Tuning a nanobody against a four helix bundle protein

Target, a four helix bundle protein from the Bacteroidota/Chlorobiota group: MGNKVEKFEDLNVWQNAIDLCVTINISFKECKDFSFRDQIYRASVSVPSNIAEGFERQYNKEFIHFLFIAKGSIAEVRTQLIIASKLNYLKNDEYLDLLENSKKISAQLFQLIKTRKEKFN

Starting nanobody: EVQLVESGGGLVKPGGSLRLSCAASGFTFSDYEMAWFRQAPGKEREFVSAISSEGYTSYARSVKGRFTISRDNAKNSLYLQMNSLRAEDTAVYYCAAEENGYGTRSPSSYAYWGQGTLVTVSS

Modelled complex:
């Protein structure tokens, strides 16, 4: 039983995605553009949600599929962060931190997909 | 033979700093995800931090912002810079290696372990 991941909460990418959601919620708390705020928060929640859903599916190819959906959602978040920066919705240090974390999550998802394709086919 | 050897532990006052090192041998270090775990007396071994083969880091919530994990693949070495140390950071710190790069906090996923180095934070 060693070397087995038994729950999605043990995945570092899931943990980092959860932290991103919380940080986005806090960073946009004073934003008066409610439509934009709702939109980016929903996109950010979709990232850990799809990781978890794919993990709980029966087959490896389903997990890979949901990991690609999560990767799409993190790209949506990254796009919206850039828009938020250009609209001056974020302090520059908050923007840079959120942007860097979104890139890290995207890279972690890519690596996890690669591992699932190479070692579980 | 795979070996992971930790060093740099010791006694430090609260608010102080320590830097832990882990020297690795017997495997292709650059291919492995590396992590630090710790075990306080009477408690289970818990995740502290991990760094992927590509350099992406993850931290336990309790240490984020205070600890920094890094690796030097040329020297086959893993590091943990610990700042703003607190009494609850007192533990034996273990270096661990995981081949698949799965990105996990579960100790059971790590195939190789060091002997540990003791960190004591005491006033």
């Amino acid at each position: 039983m060693g070397n087995k991941v038994e729950k999605f909460e043990d995945l570092n990418v899931w943990q980092n995605a959860i932290d991103l959601c919380v940080t986005i919620n806090i960073s946009f708390k004073e934003c008066k553009d409610f439509s934009f705020r709702d939109q980016i928060y929903r996109a950010s929640v979709s990232v850990p949600s799809n990781i978890a859903e794919g993990f709980e599916r029966q087959y490896n190819k389903e997990f890979i599929h949901f990991l690609f959906i999560a990767k799409g959602s993190i790209a949506e978040v990254r796009t919206q962060l850039i828009i938020a920066s250009k609209l001056n919705y974020l302090k520059n240090d908050e923007y840079l931190d959120l942007l860097e974390n979104s890139k890290k999550i995207s890279a972690q998802l890519f690596q996890l997909i690669k591992t699932r394709k190479e070692k579980f086919n | 033979e795979v070996q992971l050897v930790e060093s740099g532990g010791g006694l430090v006052k609260p608010g102080g700093s320590l830097r832990l090192s882990c020297a690795a041998s017997g495997f292709t270090f650059s291919d492995y995800e590396m992590a630090w775990f710790r075990q306080a007396p009477g408690k289970e071994r818990e995740f502290v931090s991990a760094i992927s083969s590509e350099g992406y880091t993850s931290y336990a919530r309790s240490v984020k912002g205070r600890f920094t994990i890094s690796r030097d693949n040329a020297k086959n070495s893993l590091y943990l810079q610990m700042n703003s140390l607190r009494a609850e950071d007192t533990a034996v710190y273990y270096c661990a290696a995981e081949e698949n790069g799965y990105g996990t906090r579960s100790p059971s996923s790590y195939a190789y372990w060091g002997q540990g180095t003791l960190v004591t934070v005491s006033s």

The site spanned two helical stretches of the target, around D10 to D19 and K104 to R116, plus loop residues such as V5 and F120. The nanobody reached it mainly through CDR2 and CDR3. All structures and outcomes here were predicted by computer, and none was measured at the bench.

Numbering runs sequentially along each chain, without an antibody scheme. Mutations are always in the binder, and "the template" means the best design at that point.

1. S106Y replaced a CDR3 serine that rested against target D10. The candidate underperformed the starting template in silico and was dropped. It could not be placed reliably on the target, possibly because an aromatic ring was too bulky here.

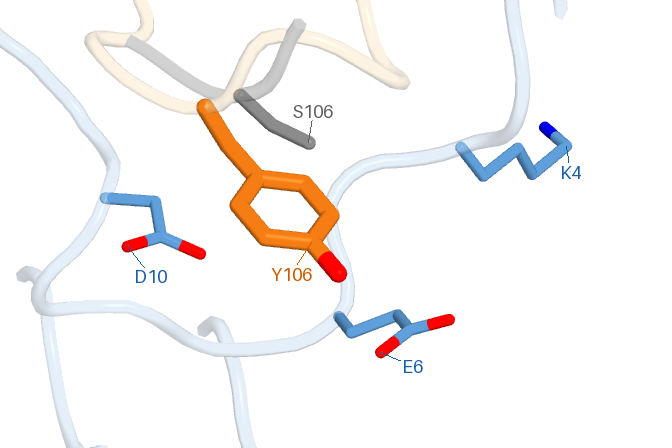
S106Y near target K4, E6 and D10, with the old side chain gray, the new one orange and target residues blue. Throughout, dashed lines are the polar contacts of just the one model drawn; the text follows the consensus of the predictions, so the two can differ.

2. S106A+S109A changed two CDR3 serines, which lay against target D10 and N3 respectively. Computed binding went up, and this became the template. A106 kept the contact with target D10, A109 only grazed target N3, K4 and V5, and binder S108 gained a hydrogen bond to the target K4 backbone. Small nonpolar side chains may have let the loop settle better, though neither mutation was tested alone.

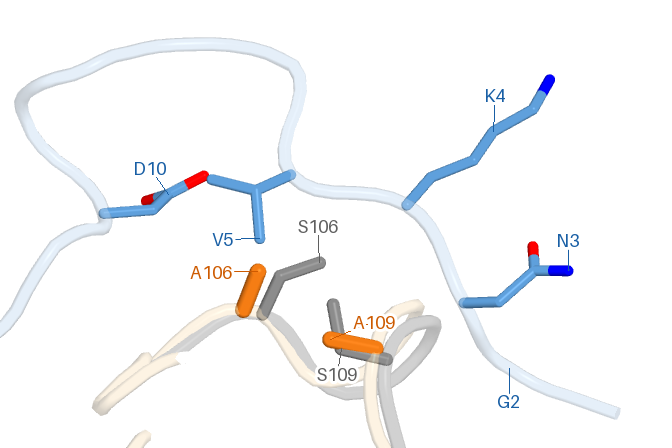
S106A+S109A with target G2, N3, K4, V5 and D10.

3. E54A+N100D altered a CDR2 glutamate that brushed target Q111 and a CDR3 asparagine that touched target K119 and hydrogen-bonded through its backbone to target T115. The predicted effect was neutral, so the template stayed. A54 had no consistent partner, the D100 backbone bonded to target K119, and binder Y56 gained contact with target K104. Opposing effects could have cancelled.

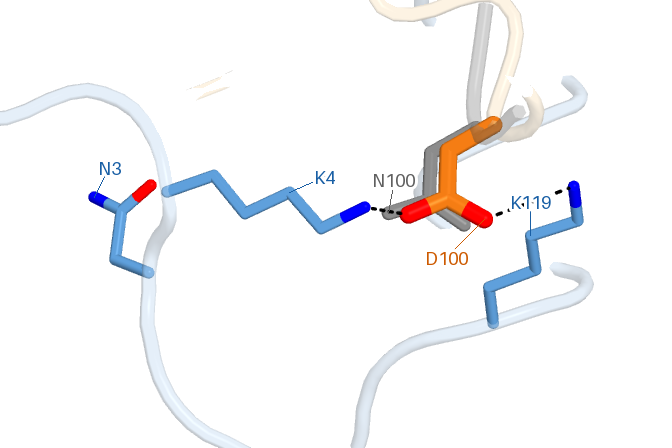
N100D with target N3, K4 and K119.

4. S58D put an acid in CDR2 where serine sat against target N12. The modelled interaction got much weaker, and the mutation was left out. No dependable binding geometry emerged, so contacts could not explain the loss.

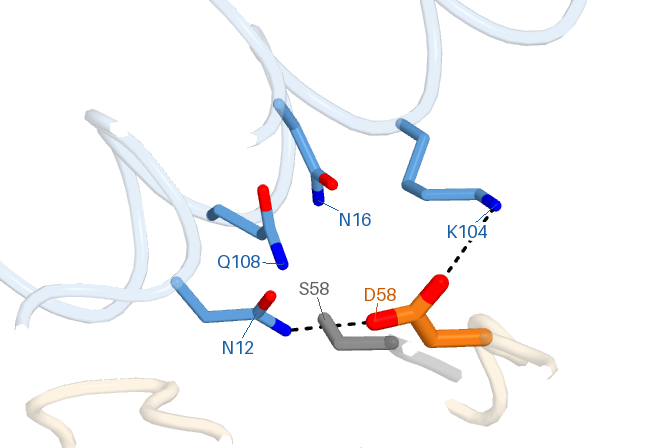
S58D with target N12, N16, K104 and Q108.

5. T57S removed a methyl group from a CDR2 residue whose backbone hydrogen-bonded to target K104. Computed binding was about level, and the template was retained. That bond survived, and the backbone of binder G101 gained one to target T115. A main-chain contact probably had little use for the methyl.

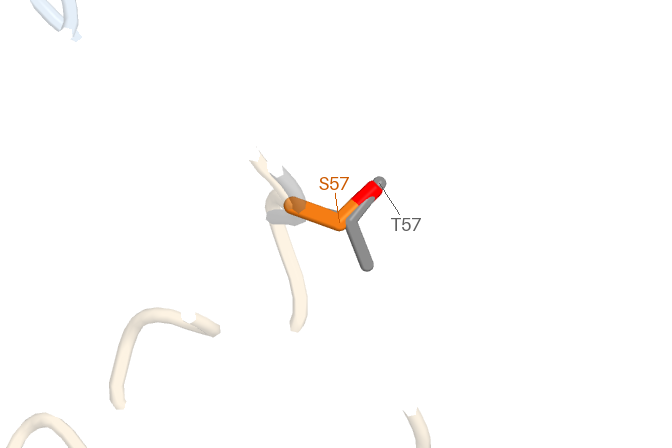
T57S, with no target residue near enough to draw.

6. S108Y enlarged a CDR3 serine that hydrogen-bonded to the backbones of target N3 and K4. The candidate roughly matched the template in silico and was not kept. Tyrosine retained a backbone bond to target N3, lay against target E6, and bonded to that residue's backbone and to target D10. These additions may only have offset the lost bond to target K4.

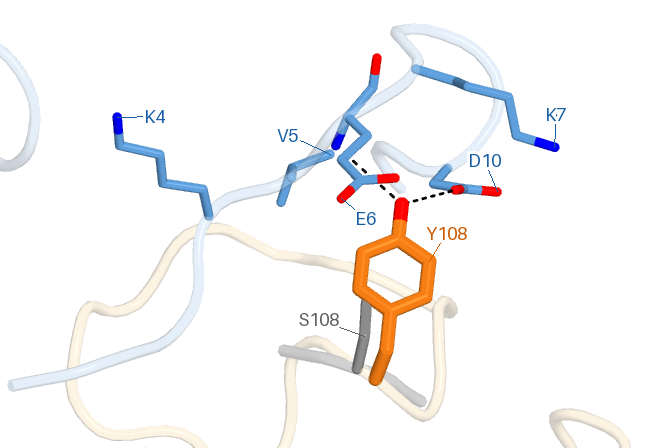
S108Y with target K4, V5, E6, K7 and D10.

7. Y102F+G103K changed a CDR3 tyrosine nestled against target V5 and F120, and a glycine paired backbone to backbone with target N12. The predicted effect was strongly negative, and both were discarded. The binding mode became uncertain. Lysine may have crowded the close backbone pairing, but the missing tyrosine hydroxyl could also have mattered.

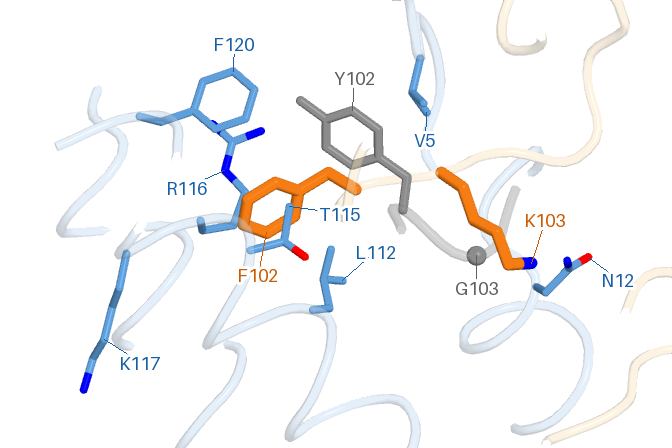
Y102F+G103K laid onto the earlier design's pose, with target V5, N12, L112, T115, R116, K117 and F120.

8. T104L replaced a CDR3 threonine that touched target V5 and hydrogen-bonded to the target D10 backbone. Computed binding went down sharply, so threonine stayed. The prediction gave no trustworthy complex. Leucine is larger and has no hydroxyl, which plausibly made it a poor fit beside polar backbone atoms.

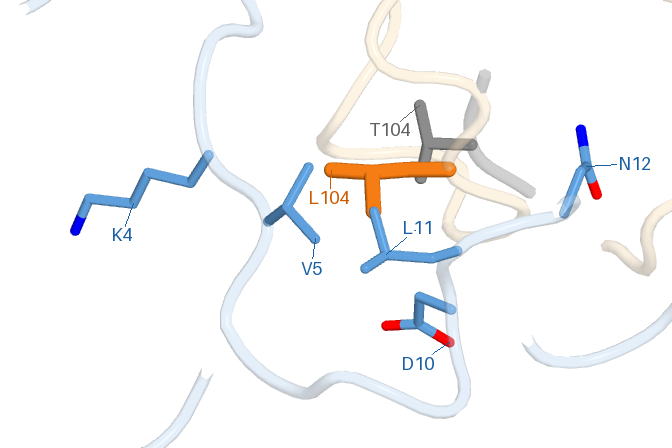
T104L laid onto the earlier design's pose, with target K4, V5, D10, L11 and N12.

9. Y102E exchanged the ring lying against target V5 and F120 for a glutamate. This outperformed the template by a wide margin in silico and replaced it. E102 touched target V5, L112 and F120 and formed a salt bridge with target R116. Binder E98 gained a salt bridge to target K119, the binder N100 backbone switched from target T115 to K119, and binder G101 bonded to target T115. Glutamate probably suited this mixed patch because its methylenes met the hydrophobic residues while its carboxylate paired with arginine.

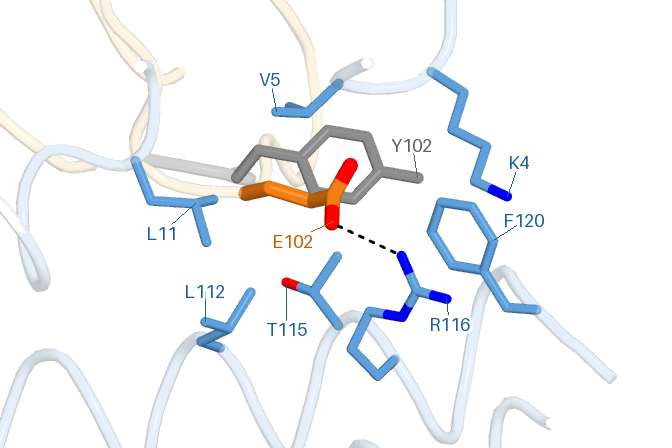
Y102E with target K4, V5, L11, L112, T115, R116 and F120.

10. N100D, now alone, changed the asparagine that leaned on target K119 and bonded to it through the binder backbone. The mutation was expected to hurt binding and was not adopted. The backbone bond remained, but the packing went, as did the salt bridge from binder E98 to target K119. An extra acid may have unsettled an already acidic loop.

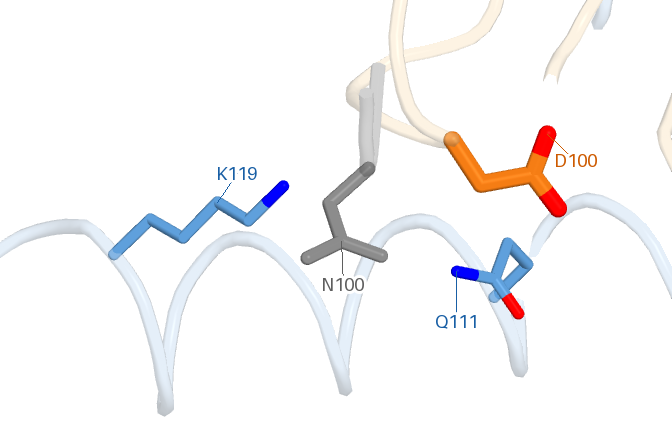
N100D with target Q111 and K119.

11. S58D was applied to the current template, where serine touched target N12 and hydrogen-bonded to target N16. The modelled interaction got stronger, making this the new template. Aspartate kept both contacts and added a hydrogen bond to target Q108 and a salt bridge to target K104. Only Y102E separated this from candidate 4, so a better anchored CDR3 may have held the aspartate where its charge could be used.

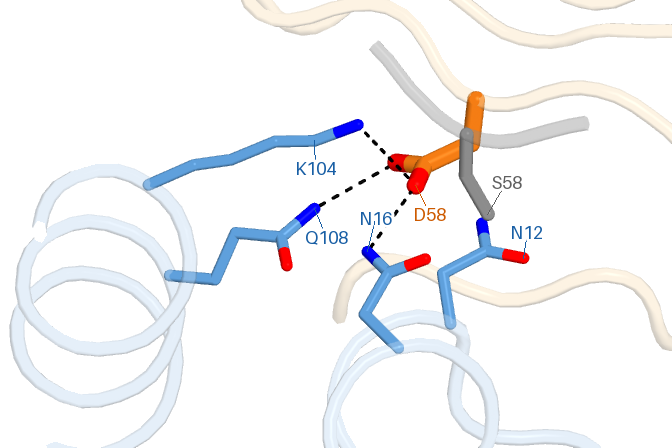
S58D among target N12, N16, K104 and Q108.

12. E102Y+A109S restored two starting residues. E102 had contacted target V5, L112 and F120, bonded to the V5 backbone and paired with target R116, while A109 skimmed target G2 and N3. Computed binding fell steeply, and the template stood. No convincing arrangement was found. Given candidate 9, losing the glutamate was the likelier cause, although A109S was not isolated.

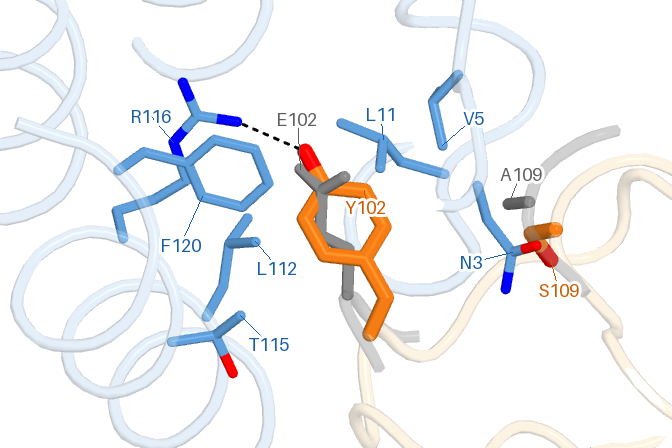
E102Y+A109S with target N3, V5, L11, L112, T115, R116 and F120.

13. N100D was tried with D58 in place. Here asparagine lay against target T115 and K119, made backbone bonds to both, and also hydrogen-bonded to target T115 and E118. The predicted effect was negative, so asparagine remained. D100 formed a salt bridge with target K119 but lost those hydrogen bonds. Binder E98 lost its bridge and binder E102 its bond to target V5, though binder R61 gained a bond to target Q15. Aspartate seemingly competed with E98 for one lysine and, unlike an amide, could not donate a hydrogen bond to target E118.

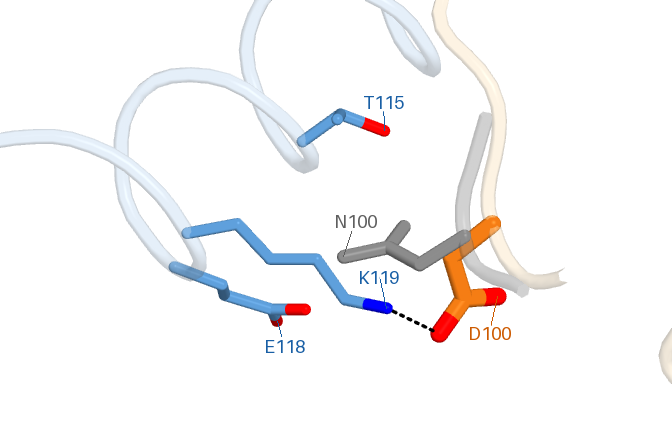
N100D with target T115, E118 and K119.

14. G101Y added a ring to a CDR3 glycine whose backbone bonded to target T115. The candidate underperformed badly in silico and was rejected. Tyrosine kept that bond, hydrogen-bonded to target N12 and touched target N12, Q108, Q111 and L112, and binder Y56 also gained contacts. However, binder D58 lost target N12 and Q108, and binder E98 lost its salt bridge. The ring apparently displaced interactions worth more than its own.

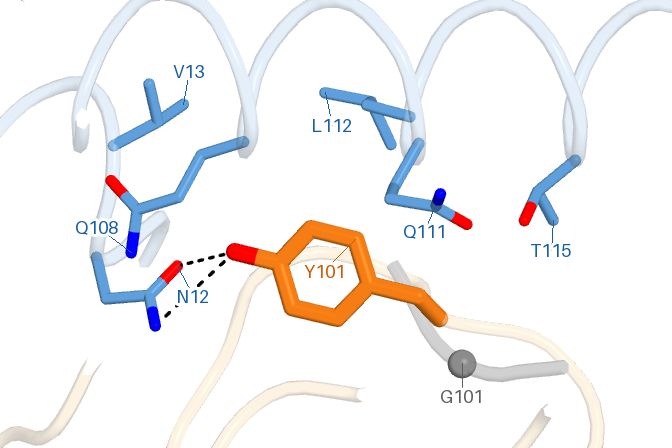
G101Y with target N12, V13, Q108, Q111, L112 and T115.

15. E102H replaced the glutamate that sat among target V5, L112 and F120 and paired with target R116. The modelled interaction became far weaker, and glutamate was kept. Histidine preserved the hydrophobic contacts, but made only a hydrogen bond to target R116 and none to the target V5 backbone. Binder E98 lost its salt bridge and binder N100 some of its hold on target T115, while binder S108 bonded to target K4. This suggested that position 102 needed charge as well as packing.

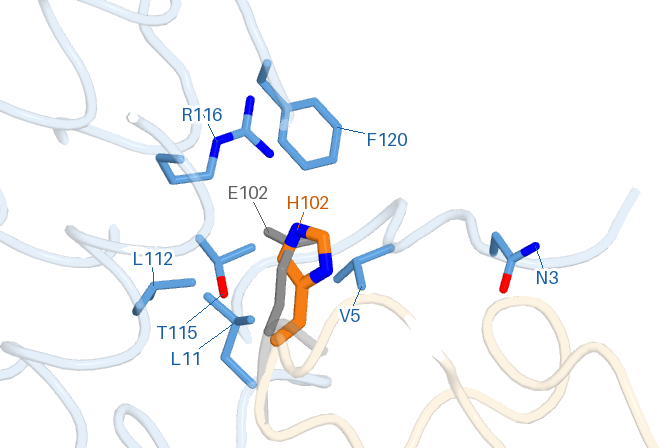
E102H with target N3, V5, L11, L112, T115, R116 and F120.

The best design was candidate 11, carrying S58D+Y102E+S106A+S109A. It far outperformed the start in silico, with a confidently predicted interface.

Final sequence: EVQLVESGGGLVKPGGSLRLSCAASGFTFSDYEMAWFRQAPGKEREFVSAISSEGYTDYARSVKGRFTISRDNAKNSLYLQMNSLRAEDTAVYYCAAEENGEGTRAPSAYAYWGQGTLVTVSS

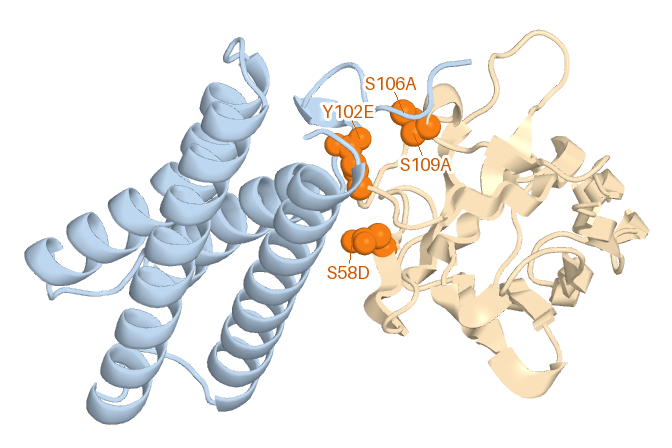
The whole final complex, with the target pale blue, the binder pale orange and side chains that differ from the start as orange spheres.

Overall, the predictions favored acids placed against particular basic residues: binder E102 with target R116 and its hydrophobic neighbours, binder E98 with target K119, and, once E102 was present, binder D58 with target K104. They also favored keeping the binder's neutral amide at 100, glycines at 101 and 103, and threonine at 104, in a CDR3 that ran close to the backbone of target D10 and N12. Alanines at binder 106 and 109 were favored as a pair, while 57 and 108 tolerated the substitutions tried.

The changes predicted to be worth avoiding in the binder were added bulk at 101, 104, 106 and possibly 103, an aspartate at 100, and loss of the negative charge at 102.